# Substitutions in a minibinder directed at KhpA

The binder covered a largely helical surface of KhpA, an RNA-binding protein from Bacillota, where leucines lie alongside polar and positively charged side chains. The 90-residue starting design met this surface with its first helix and third strand. All structures and effects on binding were computed, and none was measured.

Target sequence: MNEPVPSGARALLVLLLSNLVDHPDAVRVLEQERSGAVIFRVSVHPEDVGKVVGRGGRIVKAIRNLVRAAASQEGRRAMVEVGSP

Starting binder sequence: EDELDGITIRVRIRRDENGNSYVFELEFRADGQPMVMVFELGPNKDKPISEEELREYFEDFLLVFEAAVERALRRAARRRRREEEEEEEQ

A model of the two together, with the target as the first chain:
């Protein structure tokens, strides 16, 4: 696959995004560390932003919860930010 | 009206012999291809996961899966239209 062996939280995030979008090649996840937490900054094709967010933000809220749970299994706190076009 | 195999949702919740992980596997067939999404959640040794928390995580996973299924259905409908056009050309 790619370079690093992804953590469970990052791998989960990529899986969720790849199944939601029409342009999986444009999905990018940048990992930032801040004060004992990790922030996953997500960028997707502009046509896919609404698909990731969902009505009322319900999809991205679910994604955040799932990724946070996976990160907690690794002893980490995680946040997910979806980049605005 | 699609010729999809219908909606098949298979849920598998598996734990190892010590209850170290739960694996949610959801499968939907669309476009002749299954779409499979897997979420693995293990209990923390210091903080076991209650059944209520497990249900809440599953509901979030199902919500994301449902959105992904909706996309797969749109792709399948588009493919079916192309196949109908090809059949008419025969």
């Amino acid at each position: 696959m790619n370079e690093p062996v992804p953590s469970g939280a990052r791998a989960l995030l990529v899986l969720l995004l790849s199944n939601l979008v029409d342009h999986p090649d444009a999905v990018r996840v940048l990992e930032q560390e801040r004060s004992g937490a990790v922030i996953f900054r997500v960028s997707v094709h502009p046509e896919d932003v609404g698909k990731v967010v969902g009505r009322g933000g319900r999809i991205v809220k679910a994604i955040r919860n799932l990724v946070r749970a996976a990160a907690s299994q690794e002893g980490r706190r995680a946040m997910v930010e979806v980049g605005s076009p | 009206e699609d010729e999809l195999d219908g909606i098949t949702i298979r849920v598998r919740i598996r734990r190892d012999e010590n209850g170290n992980s739960y694996v949610f596997e959801l499968e939907f067939r669309a476009d002749g291809q299954p779409m499979v999404m897997v979420f693995e959640l293990g209990p923390n040794k210091d903080k076991p996961i209650s059944e209520e928390e497990l249900r809440e995580y599953f509901e979030d996973f199902l919500l994301v899966f449902e959105a992904a299924v909706e996309r797969a259905l749109r792709r399948a409908a588009r493919r079916r239209r192309r196949e109908e056009e090809e059949e008419e050309e025969q």

Each mutant was built on, and compared with, the best design so far, termed the incumbent. Substitutions always refer to the binder.

## F39K and L41A

On the third strand, binder F39 lay against target L12 and L66, while binder L41 grazed target A69 and Q73. For the F39K/L41A mutant, predicted affinity fell sharply. No reliable complex was obtained. Placing a charge against leucines and shortening a nearby side chain probably both eroded the nonpolar contact.

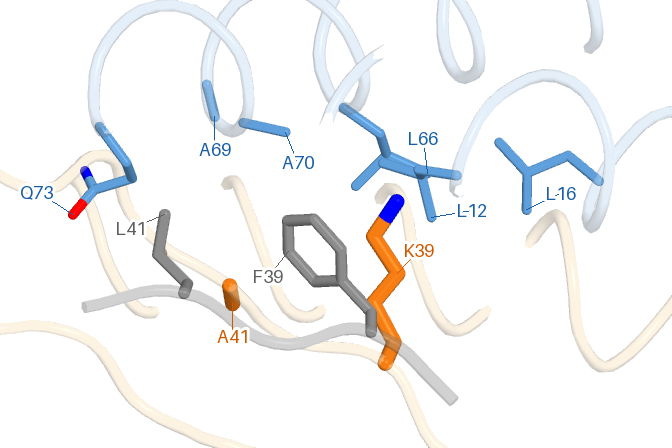
F39K and L41A laid onto the earlier design's pose near target L12, L66, A69 and Q73, with old side chains gray, new ones orange and target residues blue. Here and below, any dashes link polar atoms that lie close in one sampled model; the description keeps to bonds found in a majority of the models.

## D60N and L63K

In the helix, binder D60 contacted target A62 and L66 and hydrogen-bonded to target N65. Binder L63 rested on target R58 and I59. The D60N/L63K mutant showed a loss in predicted affinity and could not be placed with confidence. Lysine may have been repelled by target R58, although removing the aspartate's charge could also have mattered.

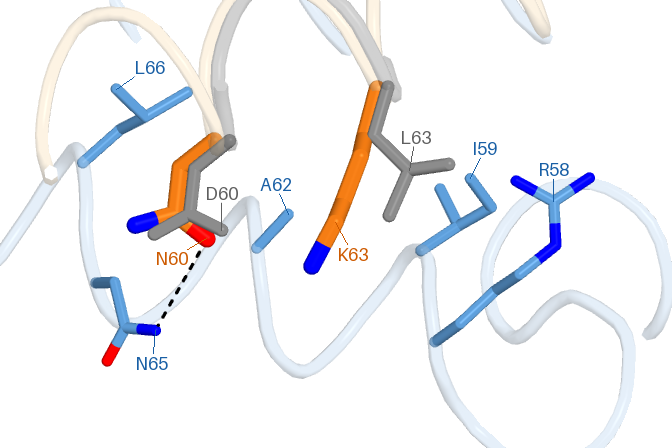
D60N and L63K with target R58, I59, A62, N65 and L66.

## Y57M and L63K

Here L63K, at the contact with target R58 and I59, was paired with replacement of binder Y57, which touched target A69. When both were introduced, modelled binding declined, and the pose was uncertain. The recurrence cast suspicion on the lysine, but it was never tested alone.

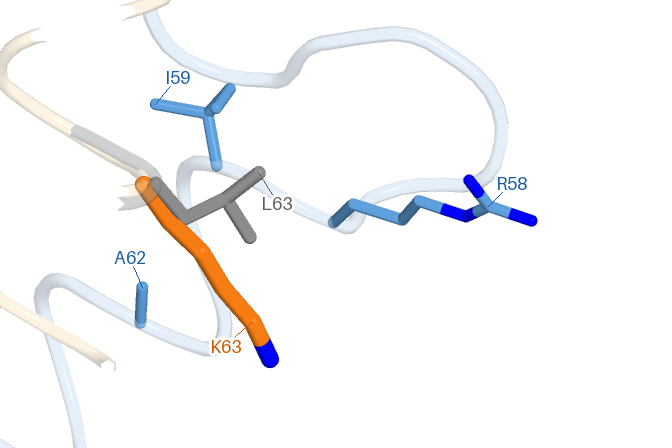
L63K with target R58, I59 and A62.

## R71Q and R75F

Further along the helix, binder R71 lay against target L20 and K51, close to the latter's like charge. Binder R75 only brushed target D22. R71Q with R75F seemed to diminish predicted affinity, and no dependable pose emerged. Any relief of repulsion may have been outweighed by lost packing or weaker attraction to target D22.

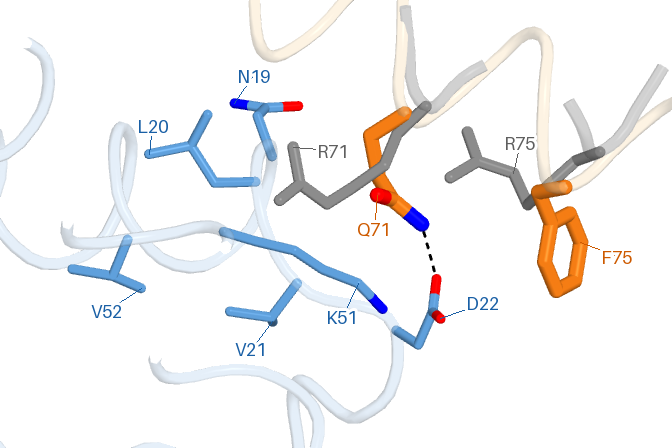
R71Q and R75F with target N19, L20, V21, D22 and K51.

## S21F, Y57L and L63I

Binder S21, on the second strand, had no persistent target contact. Binder Y57 touched target A69, and binder L63 touched target R58 and I59. For the S21F/Y57L/L63I mutant, predicted affinity rose, and it became the incumbent.

Binder L57 reached target L66 as well as A69, and binder I63 added target A62 to the earlier contacts. Binder F21 made no lasting contact. Branched aliphatic side chains plausibly fitted this helical face better, although no single substitution could be credited.

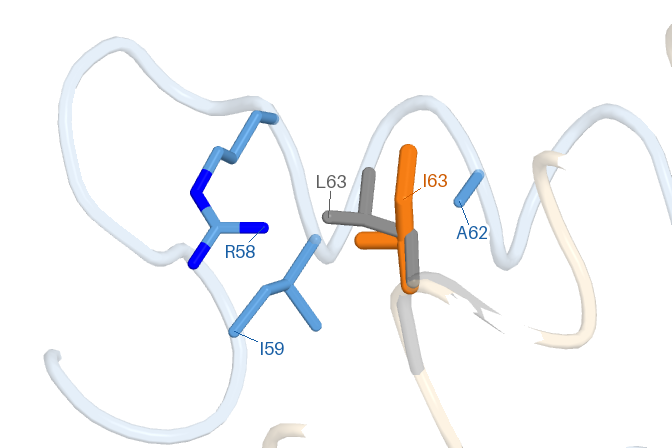
L63I with target R58, I59 and A62.

## L57T and F61N

Binder L57 now sat against target L66 and A69, and binder F61 against target L16 and L66. The L57T/F61N mutant showed a large loss in computed affinity, with no credible pose. Smaller, polar side chains probably covered the target leucines poorly and would have been costly to bury.

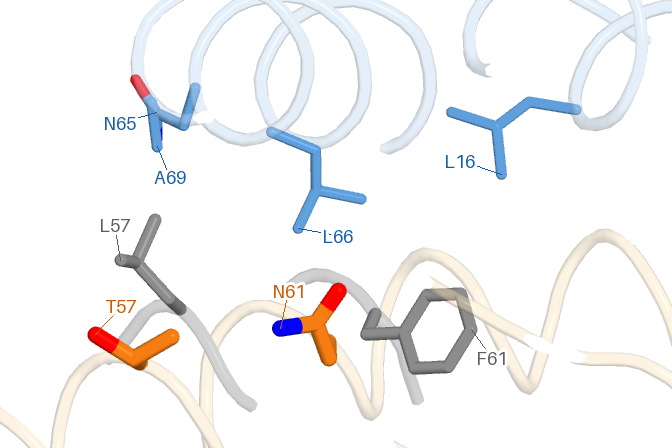
F61N and L57T laid onto the earlier design's pose, with target L16, N65, L66 and A69.

## D16S, F61H and A68V

Binder D16 lay in a loop without a stable target contact. Binder F61 touched target L16 and L66, and binder A68 touched target N19. When D16S, F61H and A68V were introduced, predicted binding declined steeply, leaving the placement unresolved. Histidine kept a ring but added polarity against leucines, and valine may have crowded target N19.

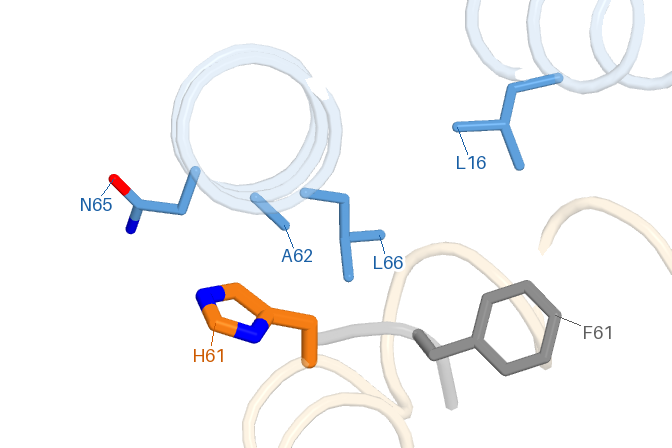
F61H with target L16, A62, N65 and L66.

## A67E

Binder A67, in the helix, made only marginal contact with target L20 and I59. A67E seemed to diminish predicted affinity.

The glutamate did pack against both residues, but binder L41 lost target A69, binder I63 lost target I59, and binder R71 came close to the like charge of target K51. A carboxylate beside nonpolar residues probably carried a desolvation cost, and its bulk may have displaced neighboring contacts.

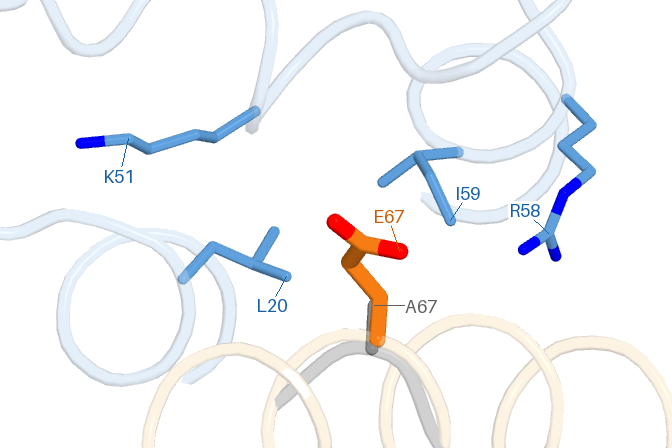
A67E with target L20, K51, R58 and I59.

## E40T and V64L

Binder E40, on the third strand, skimmed target V5, while binder V64, in the helix, rested on target L16 and L20. For the E40T/V64L mutant, computed affinity fell.

Binder T40 had no consistent contact. Binder L64 kept target L16 and reached target I59, A62 and I63, but left target L20. Meanwhile, binder F61 lost target L16 and binder I63 lost target I59. The longer leucine may have taken space from its neighbors, though its effect was not isolated.

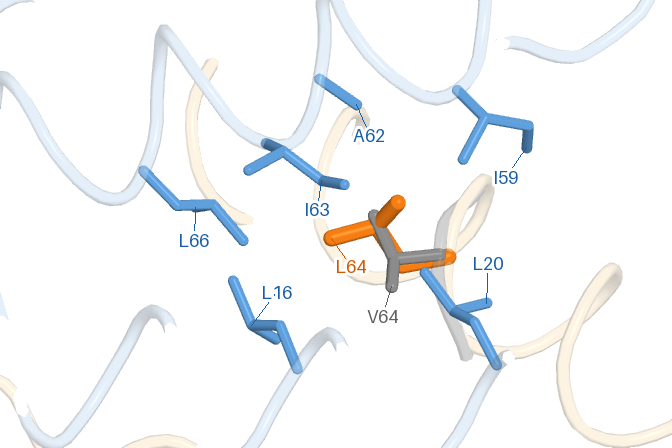
V64L with target L16, L20, I59, A62, I63 and L66.

## L41N

In the incumbent, binder L41 lay against target A69 and Q73. The L41N mutant showed a loss in predicted affinity.

The asparagine made no sustained contact, and the strand's packing rearranged. Binder M35 gained target L15, binder M37 moved from target N19 to L12, and binder F39 moved from target L12 to Q73. Binder F61 also lost target L16. A nonpolar side chain at position 41 appeared to help anchor the strand.

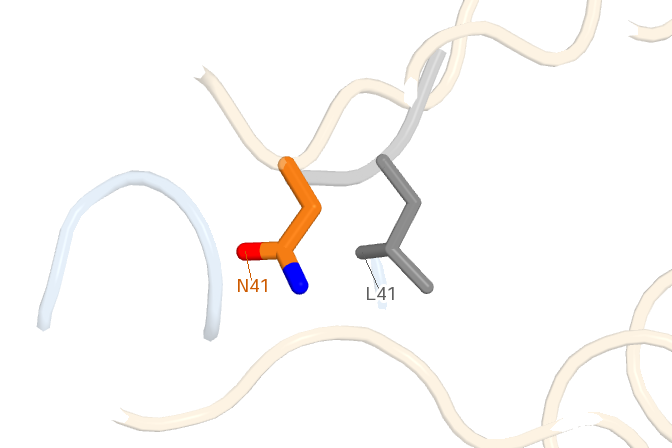
L41N with the old binder laid onto the new pose, where no target residue is close enough to be drawn.

## D60G, A67V and A68P

Binder D60 hydrogen-bonded to target N65 and touched target A62 and L66. Binder A67 grazed target L20 and I59, and binder A68 met target N19. When D60G, A67V and A68P were introduced, modelled binding declined severely, and no trustworthy complex formed. Glycine removed the hydrogen-bonding side chain, proline probably disrupted the helix, and valine added bulk. Their contributions could not be separated.

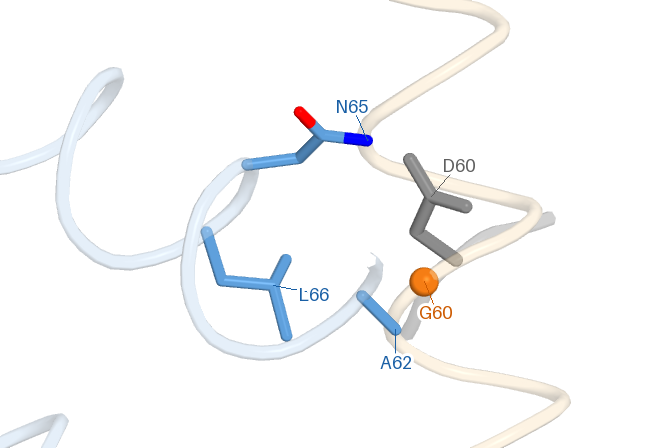
D60G with target A62, N65 and L66.

## E40V, A67W and R71S

Binder E40 lightly touched target V5, as binder A67 did target L20 and I59. Binder R71 lay against target L20 and K51 and hydrogen-bonded to their backbone. Together, E40V, A67W and R71S seemed to diminish predicted affinity greatly. The pose was indeterminate, but tryptophan was probably too large for position 67 and serine too short to reach the target backbone.

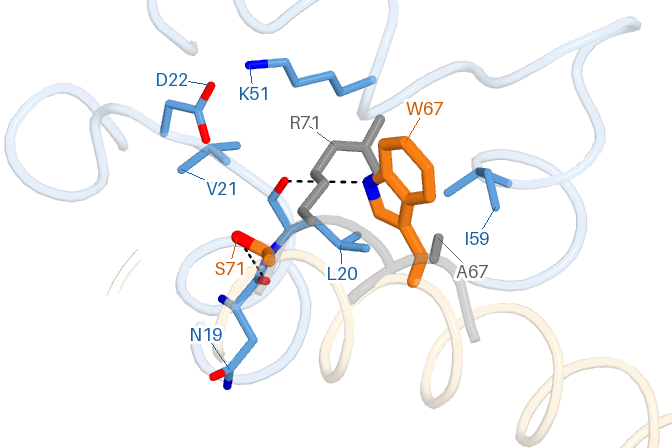
R71S and A67W with target N19, L20, V21, D22, K51 and I59.

## L41I

Binder L41, the strand residue contacting target A69 and Q73, was exchanged for its isomer. For the L41I mutant, predicted affinity rose, and it replaced the incumbent.

Isoleucine touched the same target residues, so the contacts did not explain the gain. Its β-branched side chain favors strands and may have steadied this segment while keeping it nonpolar.

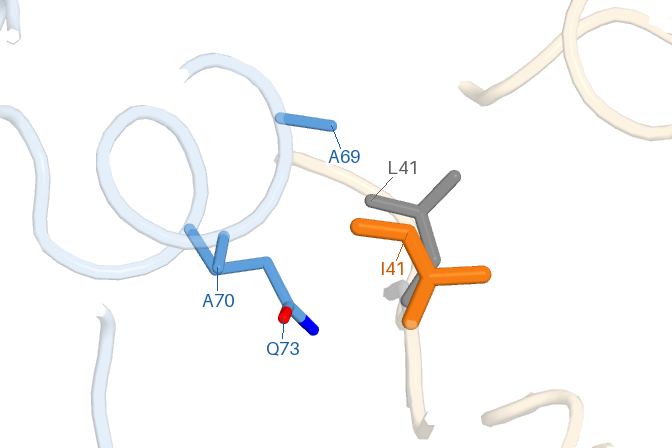
L41I with target A69, A70 and Q73.

## A67G and R71K

In the new incumbent, binder A67 touched target I59 and binder R71 touched target L20. The A67G/R71K mutant showed a gain in computed affinity and was carried forward.

Binder G67 only grazed target N19, L20 and I59. Binder K71 lay along target L20 and V21 and hydrogen-bonded to the backbone of target S18 and V21. Binder R74 formed a salt bridge with target D22 and contacted target K51 despite their like charges, while binder V38 and E40 lost target V5. Glycine may have let the helix settle so that lysine could reach the exposed carbonyls, but neither substitution was tested alone.

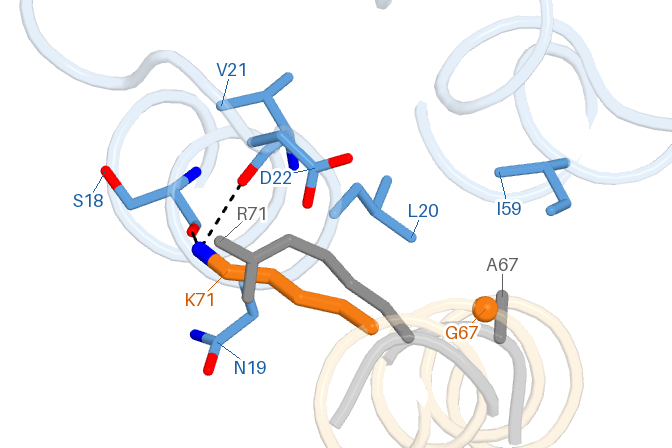
R71K and A67G with target S18, N19, L20, V21, D22 and I59.

## F61M and E66K

Binder F61 rested on target L16 and L66, and binder E66 formed a salt bridge with target R58. When F61M and E66K were introduced, predicted binding declined sharply, without a convincing pose. The charge reversal probably turned attraction into repulsion, and flexible methionine may have covered the leucines less well than the ring.

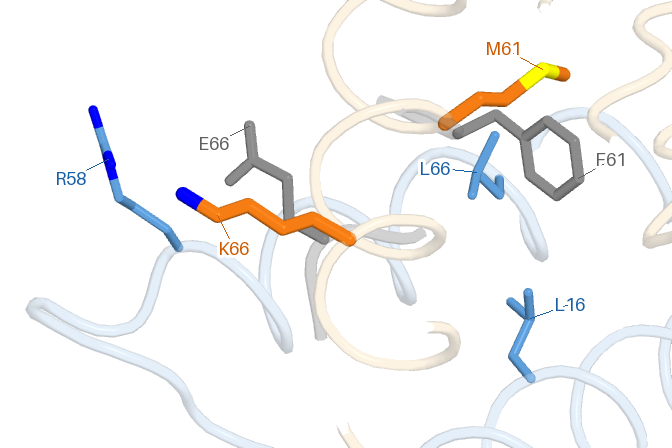
F61M and E66K with target L16, R58 and L66.

## I63W

Binder I63 fitted against target R58, I59 and A62. I63W seemed to diminish predicted affinity greatly, and the binder could no longer be positioned reliably. The indole was probably too bulky for a site that accommodated leucine and isoleucine.

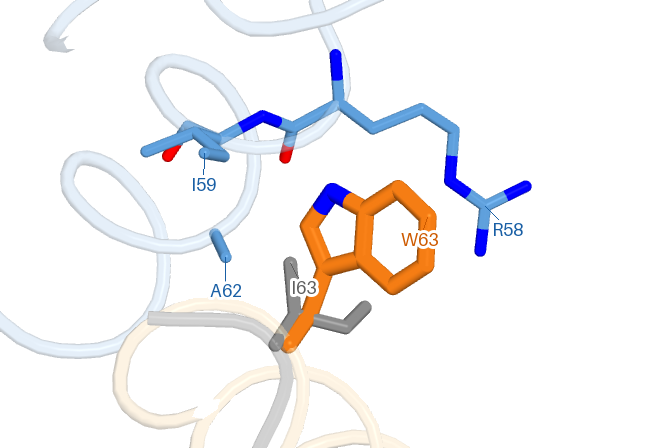
I63W with target R58, I59 and A62.

## The final design and the preferences of KhpA

The best design carried S21F, L41I, Y57L, L63I, A67G and R71K. It was predicted to bind far better than the starting design, and its interface was modelled with confidence.

Final binder sequence: EDELDGITIRVRIRRDENGNFYVFELEFRADGQPMVMVFEIGPNKDKPISEEELRELFEDFLIVFEGAVEKALRRAARRRRREEEEEEEQ

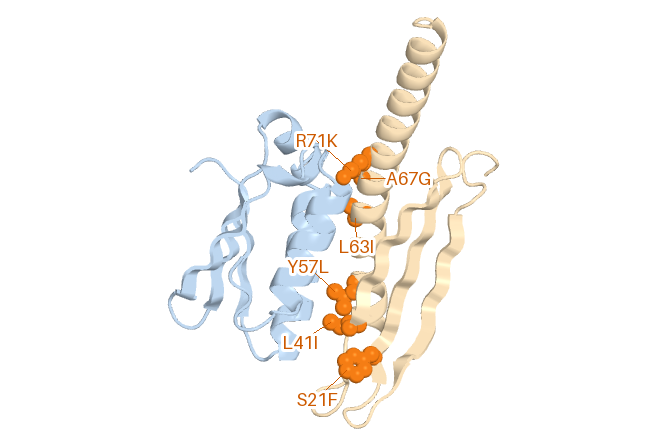
The final complex, with the target pale blue, the binder pale orange and side chains that differ from the start as orange spheres.

The predictions favored a closely fitted nonpolar center. Binder F39 and F61 covered target L12, L16 and L66, with binder L57 against target L66 and A69 and binder V64 against target L16, L20 and A62. Isoleucine suited position 41, facing target A69 and Q73, and position 63, facing target R58, I59 and A62. Binder M37 and A68 flanked target N19, and position 67 fared best with a minimal side chain.

Around this center, the favored design had matched polar partners: binder D60 for target N65, binder E66 for target R58, binder K71 for the backbone of target S18 and V21, and binder R74 for target D22.

The predictions argued most directly against asparagine at binder position 41, tryptophan at 63 and glutamate at 67. Less certainly, because substitutions came together, they disfavored polar residues against the target leucines, positive charge near target R58, added bulk at binder positions 64 and 67, and proline within the helix.